User: Here is a nanobody designed against an acyl carrier protein from Burkholderiales.

Target: MRPRLFREDQQLLALAALRVDDSICEFAREFDCRKVDTWIIRAVYEQLQMRLRHLHPAFPVRADDRLKEDLFLDDDDLEMDLVHEIEERTGRSLKDFSANPCRGKVVTVSDLVLFFQAQPKAESAT

Starting nanobody: QVQLQESGGGLVQPGGSLRLSCAASGTIFRYSEMGWYRQAPGKERELVASIDVLGNESYAESVEGRFTISRDNVKNTLYLQMNSLKPEDTAMYYCRDNYHNSWGQGTQVTVSS

Modelled complex:
């Protein structure tokens, strides 16, 4: 048993209890929906909740949560399950982020939303 | 299978620069954290720099400020720009796909005093 993981779980549960009235509506209000695609906001919110399902069925994520320091998501969590699913749901491709102003600066949940917002859409066949 | 091929090594004077490249096969490149490692004769292989899927960079203390890692997910290529090279940087440099635990064959960098 890893004592640090147990403490992390306790911190997350305490945070969820403080946020019992939070929903995706409160999360979405942190963004200007005229500038940020609501499908990206939803995809990030729900995929982060999926990563935290072992602790809480619908963890009340906030935009200023730090991915590693507040939500305790490591690099493996961020790589395959999270970013792959967000790319799939939003159509925002990770193939080229050389011109993305959020590149290398993703610390918070809001940073992650804005990172994907800045990515070009991969056109799907219709 | 991930296949990695390094290039760009060579002989350079102290204070000089080199740019290493690592060509990766497949679309899985953009979903993997990538890294550069080096091994000097008689020493253990050590991490030099890494870059994650969102472009966050990490560097060994000995190279910070002198080396820059970057990735091109369109070309499936990892880069290492090495500036202000020192004799202590002499080593075989390896590209690694950290997610798949795959290694290239390496490229030699020699900094002669």

How does it sit?

Advisor: All structures and outcomes here come from computer prediction, not measurement. Numbering runs sequentially along each chain, without an antibody scheme.

In CDR1, Arg30 forms a salt bridge with target Glu87, Tyr31 lies against target Met80, His84 and Glu87, and Glu33 sits near target Asp75 and Glu79. CDR2 meets a hydrophobic patch formed by target Val83, Val106 and Phe115. Framework Arg71 and Asn73 reach the target loop from Leu94 to Phe97, while CDR3 touches target Met80. Each mutant is compared with the parent, the best design so far.

User: In CDR2, Val53 touches target Val83, while Leu54 contacts target Val106 and Phe115 and shares a backbone hydrogen bond with Gly104. Is V53H/L54F worth keeping?

Advisor: Not especially; predicted binding barely changes, so the parent stays. His53 still touches target Val83, and Phe54 adds target Val83 and Leu112 to leucine's contacts. The replacements could be individually neutral or offset each other.

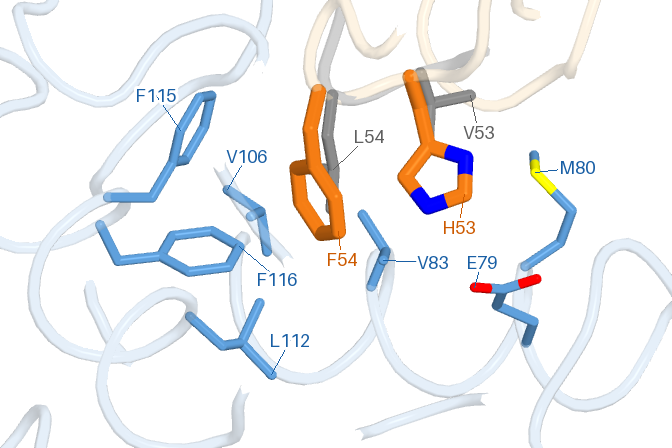
V53H/L54F near target Val83, Val106, Leu112 and Phe115, with old side chains gray, new ones orange and target residues blue. Throughout, dashed lines are the polar contacts of just the one model drawn; the description keeps to bonds found in a majority of the models.

User: Glu57 in CDR2 has no steady target contact. How does E57I stack up against the parent?

Advisor: Behind it in predicted binding. The mutant has no reliable pose, and the contacts don't explain why.

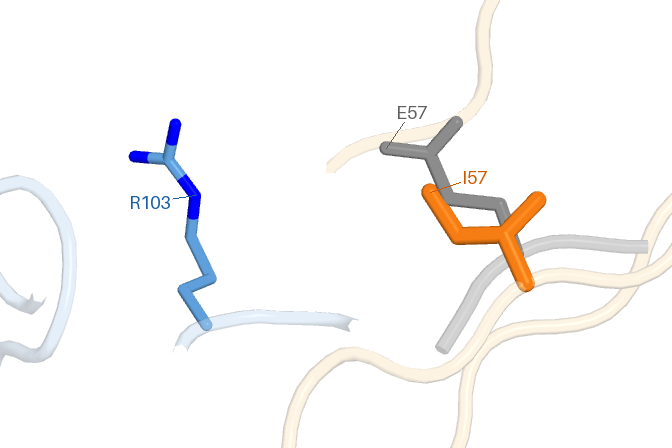
E57I with target Arg103.

User: In CDR1, Tyr31 hydrogen-bonds to target His84 and Glu87, while Ser32 makes no steady contact. Does Y31W/S32I bind more tightly?

Advisor: No, it is predicted to bind less tightly, and its placement is uncertain. Both side chains grow and lose a hydroxyl, but neither can be blamed separately here.

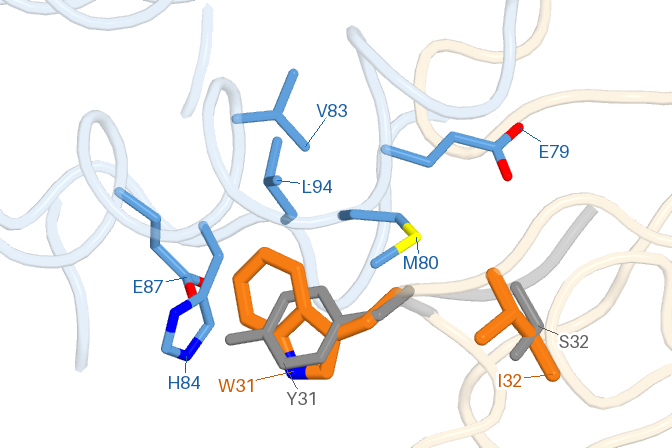
Y31W/S32I near target Glu79, Met80, His84 and Glu87.

User: Tyr99 in CDR3 rests on target Met80. Imagine only Y99D changes: how would affinity compare?

Advisor: Predicted affinity is lower, with no dependable pose. Aspartate probably covers methionine poorly, and it brings negative charge toward an acidic surface.

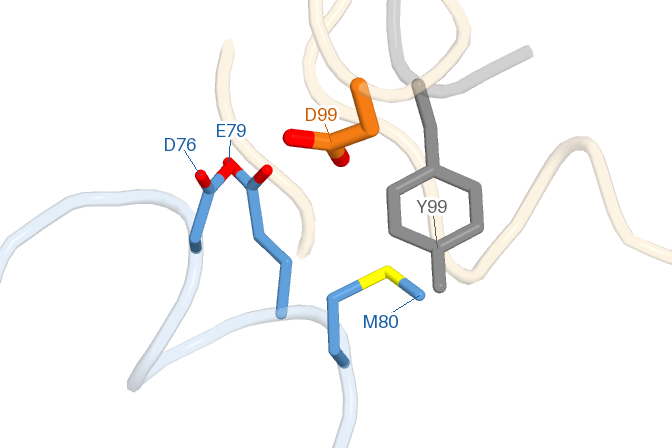
Y99D near target Asp76, Glu79 and Met80.

User: Back to Tyr31, lying against target Met80, His84 and Glu87. Is Y31W alone a stronger binder?

Advisor: No, it is predicted to be weaker, again without a trustworthy pose. Tryptophan is thus unfavorable even without S32I, perhaps because it is too bulky or cannot reproduce tyrosine's hydrogen bonds.

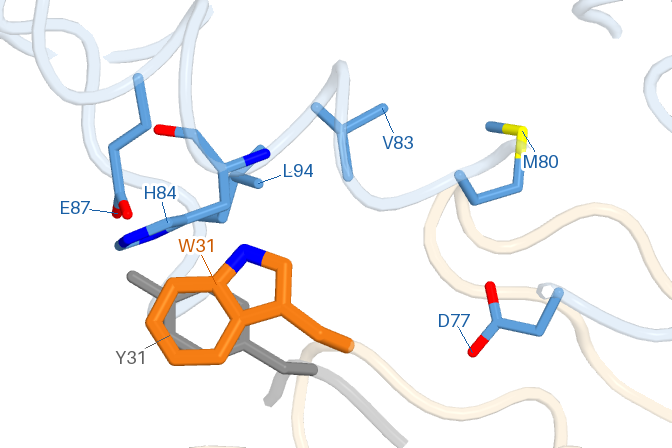
Y31W near target Met80, Val83, His84 and Glu87.

User: Glu33 in CDR1 lies close to target Asp75 and Glu79. Would E33R be worth adopting?

Advisor: Yes, predicted binding improves greatly, and this mutant becomes the parent. Arg33 forms a salt bridge with target Asp75, and its backbone hydrogen-bonds to target Glu79. Binder Asn98 now bonds to target Asp76. Tyr31 loses its hydrogen bond to target His84 but gains a backbone bond with Met80 and contact with Val83. Turning repulsion into attraction probably lets the loop settle against the target.

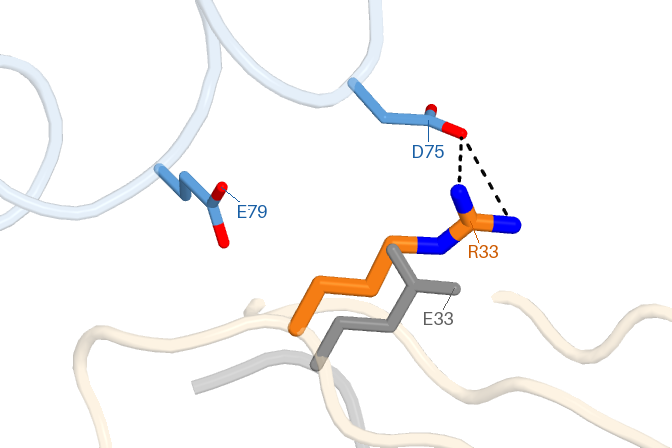
E33R near target Asp75 and Glu79.

User: Leu54 now touches target Val106, Leu112 and Phe115, still bonding to Gly104. How does L54I compare?

Advisor: It falls behind in predicted binding. Ile54 keeps the hydrophobic contacts but loses the Gly104 backbone bond. Binder Asn56 gains a bond to the backbone of target Val106, while Tyr31 leaves target Val83. Isoleucine branches next to the backbone, which may shift the loop.

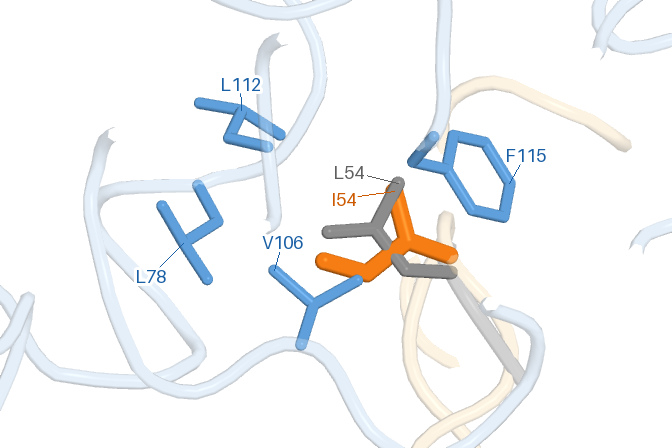
L54I near target Leu78, Val106, Leu112 and Phe115.

User: Ile28 in CDR1 has no steady target contact. Does I28T bind more tightly?

Advisor: Yes, it is predicted to, and it is carried forward. Thr28 only grazes target Met80, too little to explain the gain. A smaller, polar residue may simply suit this edge better.

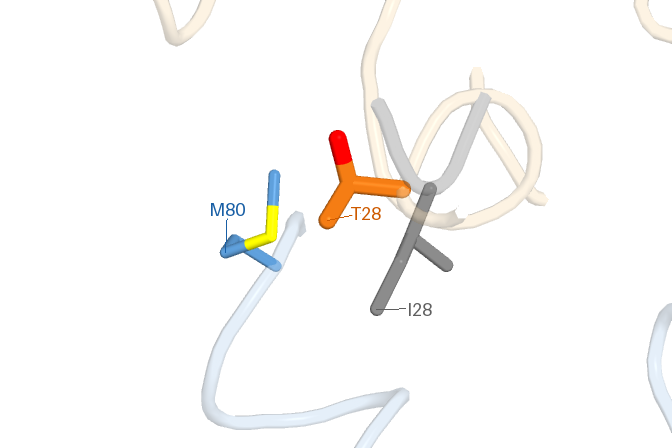
I28T with target Met80.

User: Asp52 in CDR2 sits near the like-charged target Asp75. Suppose only D52R changes: what happens to affinity?

Advisor: It is predicted to drop. Arg52 does form a salt bridge with target Asp75, and Arg33 gains contact with target Glu79, but Leu54 loses target Leu112. With Arg33 already serving Asp75, another arginine may add little while disturbing CDR2.

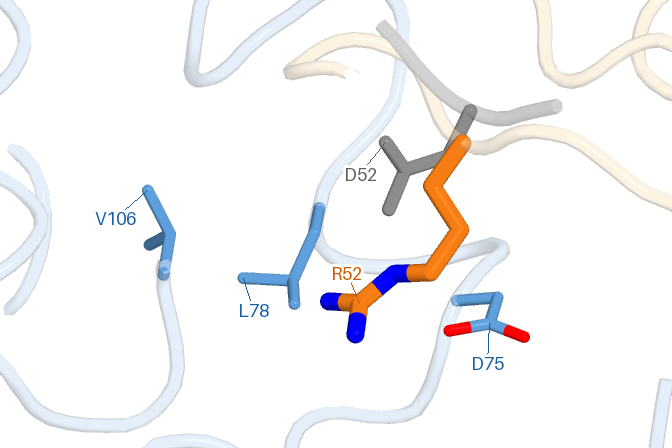
D52R near target Asp75, Leu78 and Val106.

User: Val53 now rests against target Glu79 and Val83. Is the V53E mutant a stronger binder?

Advisor: No, it is predicted to be far weaker, with no convincing pose. Since histidine was tolerated alongside L54F, the likely problem is negative charge placed between an acid and a hydrophobic side chain.

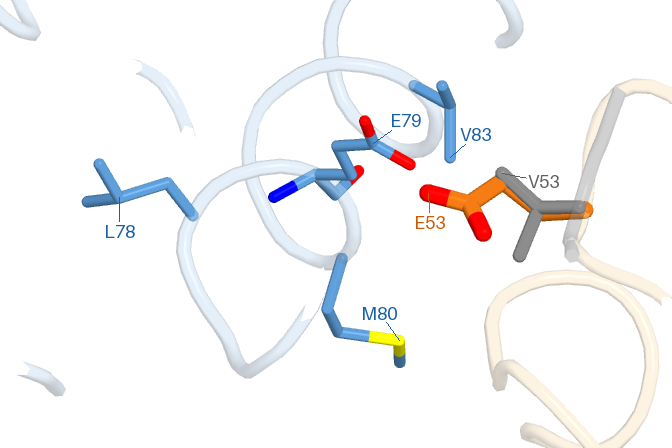
V53E near target Leu78, Glu79, Met80 and Val83.

User: Gly55 in CDR2 brushes target Phe97, Arg103 and Gly104. Would G55E be worth keeping?

Advisor: No, predicted binding declines. Glu55 lies against target Phe97 and forms a salt bridge with Arg103, and Asn56 bonds to the backbone of target Val106. However, binder Arg71 loses Phe97. Displacing it, or losing glycine's flexibility, may cost more than the new charge pair returns.

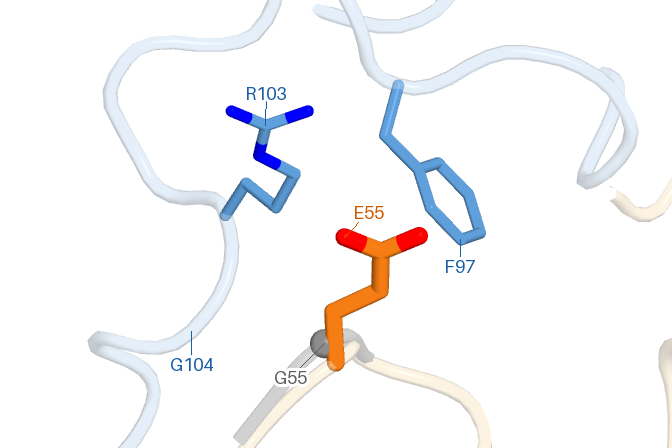
G55E near target Phe97, Arg103 and Gly104.

User: Ser32 now lightly touches target Glu79 and Met80. Where does S32G stand against the parent?

Advisor: Far behind in predicted binding. Gly32 makes no steady contact, and CDR1 rearranges. Arg30 leaves target Glu87, Leu94 and Lys95 for Asp81 and His84, and Tyr31's backbone bonds to His84. Glycine probably loosens a loop whose shape matters.

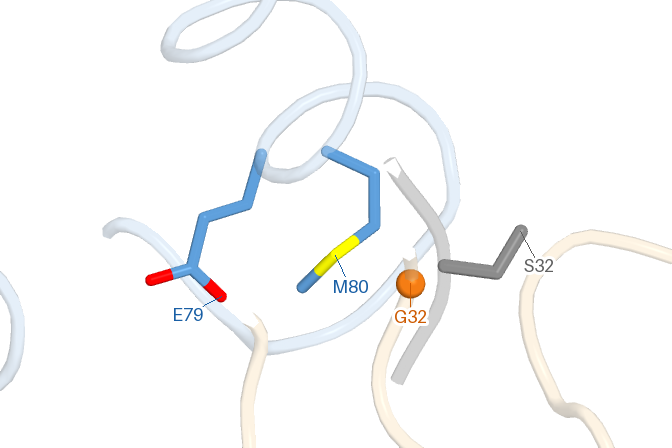
S32G near target Glu79 and Met80.

User: Tyr99 now lies on target Glu79 and Met80. Does Y99F bind more tightly?

Advisor: No, about as tightly in the predictions, so tyrosine stays. Phe99 keeps both contacts. Together with Y99D, this suggests that the ring matters and the hydroxyl is dispensable.

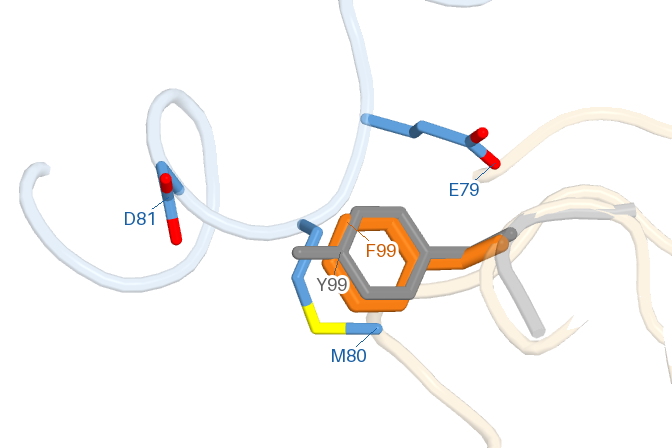
Y99F near target Glu79, Met80 and Asp81.

User: Ser32 grazes target Glu79 and Met80, and Leu54 contacts target Gly104, Val106, Leu112 and Phe115. How would affinity compare with S32T/L54F?

Advisor: Predicted affinity is higher, making this the parent. Thr32 hydrogen-bonds to target Glu79, while Phe54 keeps leucine's contacts and adds target Val83. Asn56 gains a bond to the backbone of target Val106, though Arg33 loses a salt bridge it had with target Asp76. A steadier CDR1 and a better-filled patch could both help, but neither replacement is tested alone, and L54F gave no net gain with V53H.

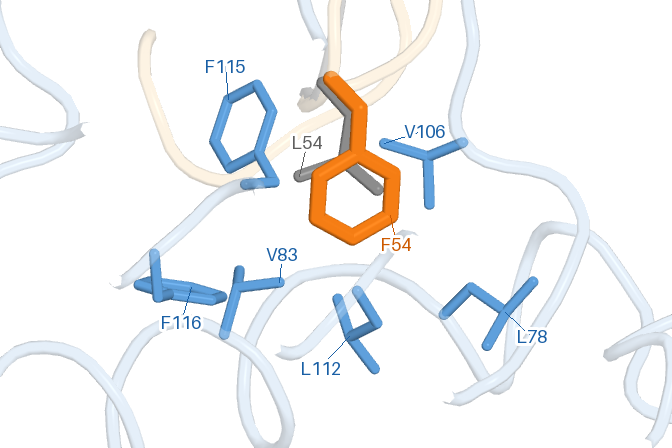
L54F, from the S32T/L54F mutant, near target Val83, Val106, Leu112 and Phe115.

User: Arg33 pairs with target Asp75, and Asn98 in CDR3 hydrogen-bonds to target Asp76 and Glu79. Is R33T/N98R a stronger binder?

Advisor: No, it is predicted to be equivalent, and the parent stays. Thr33 hydrogen-bonds to target Glu79, while Arg98 touches target Asp75 and forms a salt bridge with Asp76. Thr32 loses its Glu79 bond, Val53 leaves target Val83, and binder Asp52 lies near the like-charged Asp75. The positive charge seems able to reach this acidic patch from either loop.

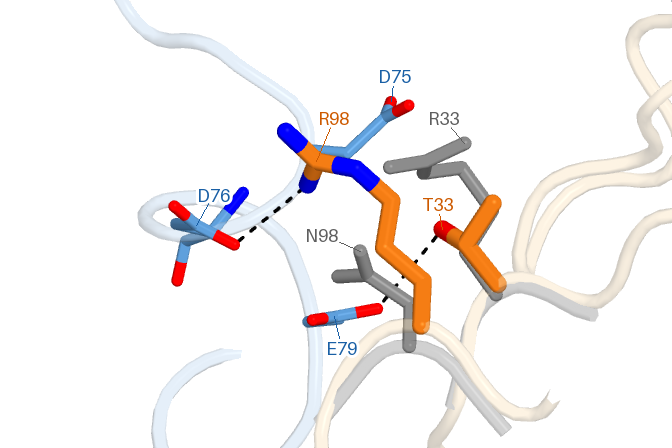
R33T/N98R near target Asp75, Asp76 and Glu79.

User: Phe54 sits among target Val83, Val106, Leu112 and Phe115. Would F54N be worth adopting?

Advisor: No, predicted binding falls sharply, and no reliable pose emerges. A small polar amide probably cannot fill this hydrophobic patch as leucine or phenylalanine does.

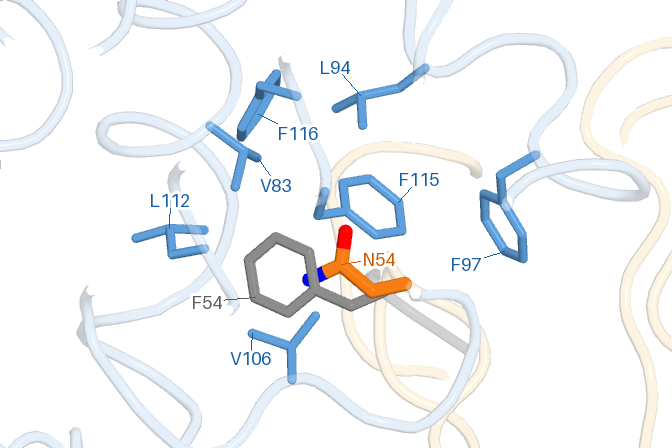
F54N overlaid on the parent's pose, near target Val83, Val106, Leu112 and Phe115.

User: Which design is best overall?

Advisor: The one carrying I28T/S32T/E33R/L54F. It is predicted to bind far better than the start, with a confidently modelled interface.

Final nanobody: QVQLQESGGGLVQPGGSLRLSCAASGTTFRYTRMGWYRQAPGKERELVASIDVFGNESYAESVEGRFTISRDNVKNTLYLQMNSLKPEDTAMYYCRDNYHNSWGQGTQVTVSS

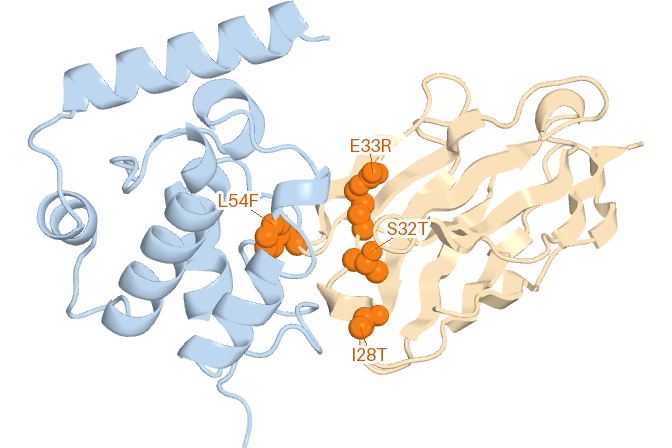
The final complex, with the target pale blue, the binder pale orange and side chains that differ from the start as orange spheres.

User: So what does this target want from a binder?

Advisor: The predictions favor a positive charge facing target Asp75, Asp76 and Glu79, supplied by Arg33 or, with Thr33, by Arg98. They favor a large hydrophobic residue at binder position 54, phenylalanine or leucine, covering target Val106, Leu112 and Phe115 while keeping the backbone bond to Gly104.

Between these patches, they favor Tyr31 against target Met80, His84 and Glu87, an uncharged residue at 53 against target Val83, and an aromatic ring at 99 on target Met80. Small hydroxyl-bearing residues suit binder positions 28 and 32. Arg30 holds target Glu87, and framework Arg71, Asn73 and Val74 meet the target loop from Leu94 to Phe97, though none of these binder residues is varied.

The predictions disfavor acids at binder positions 33, 53, 55 and 99, tryptophan at 31, glycine at 32, asparagine at 54, isoleucine at 54 or 57, and arginine at 52 alongside Arg33. A new salt bridge is not enough by itself: those from positions 52 and 55 both come with lost packing nearby and weaker predicted binding.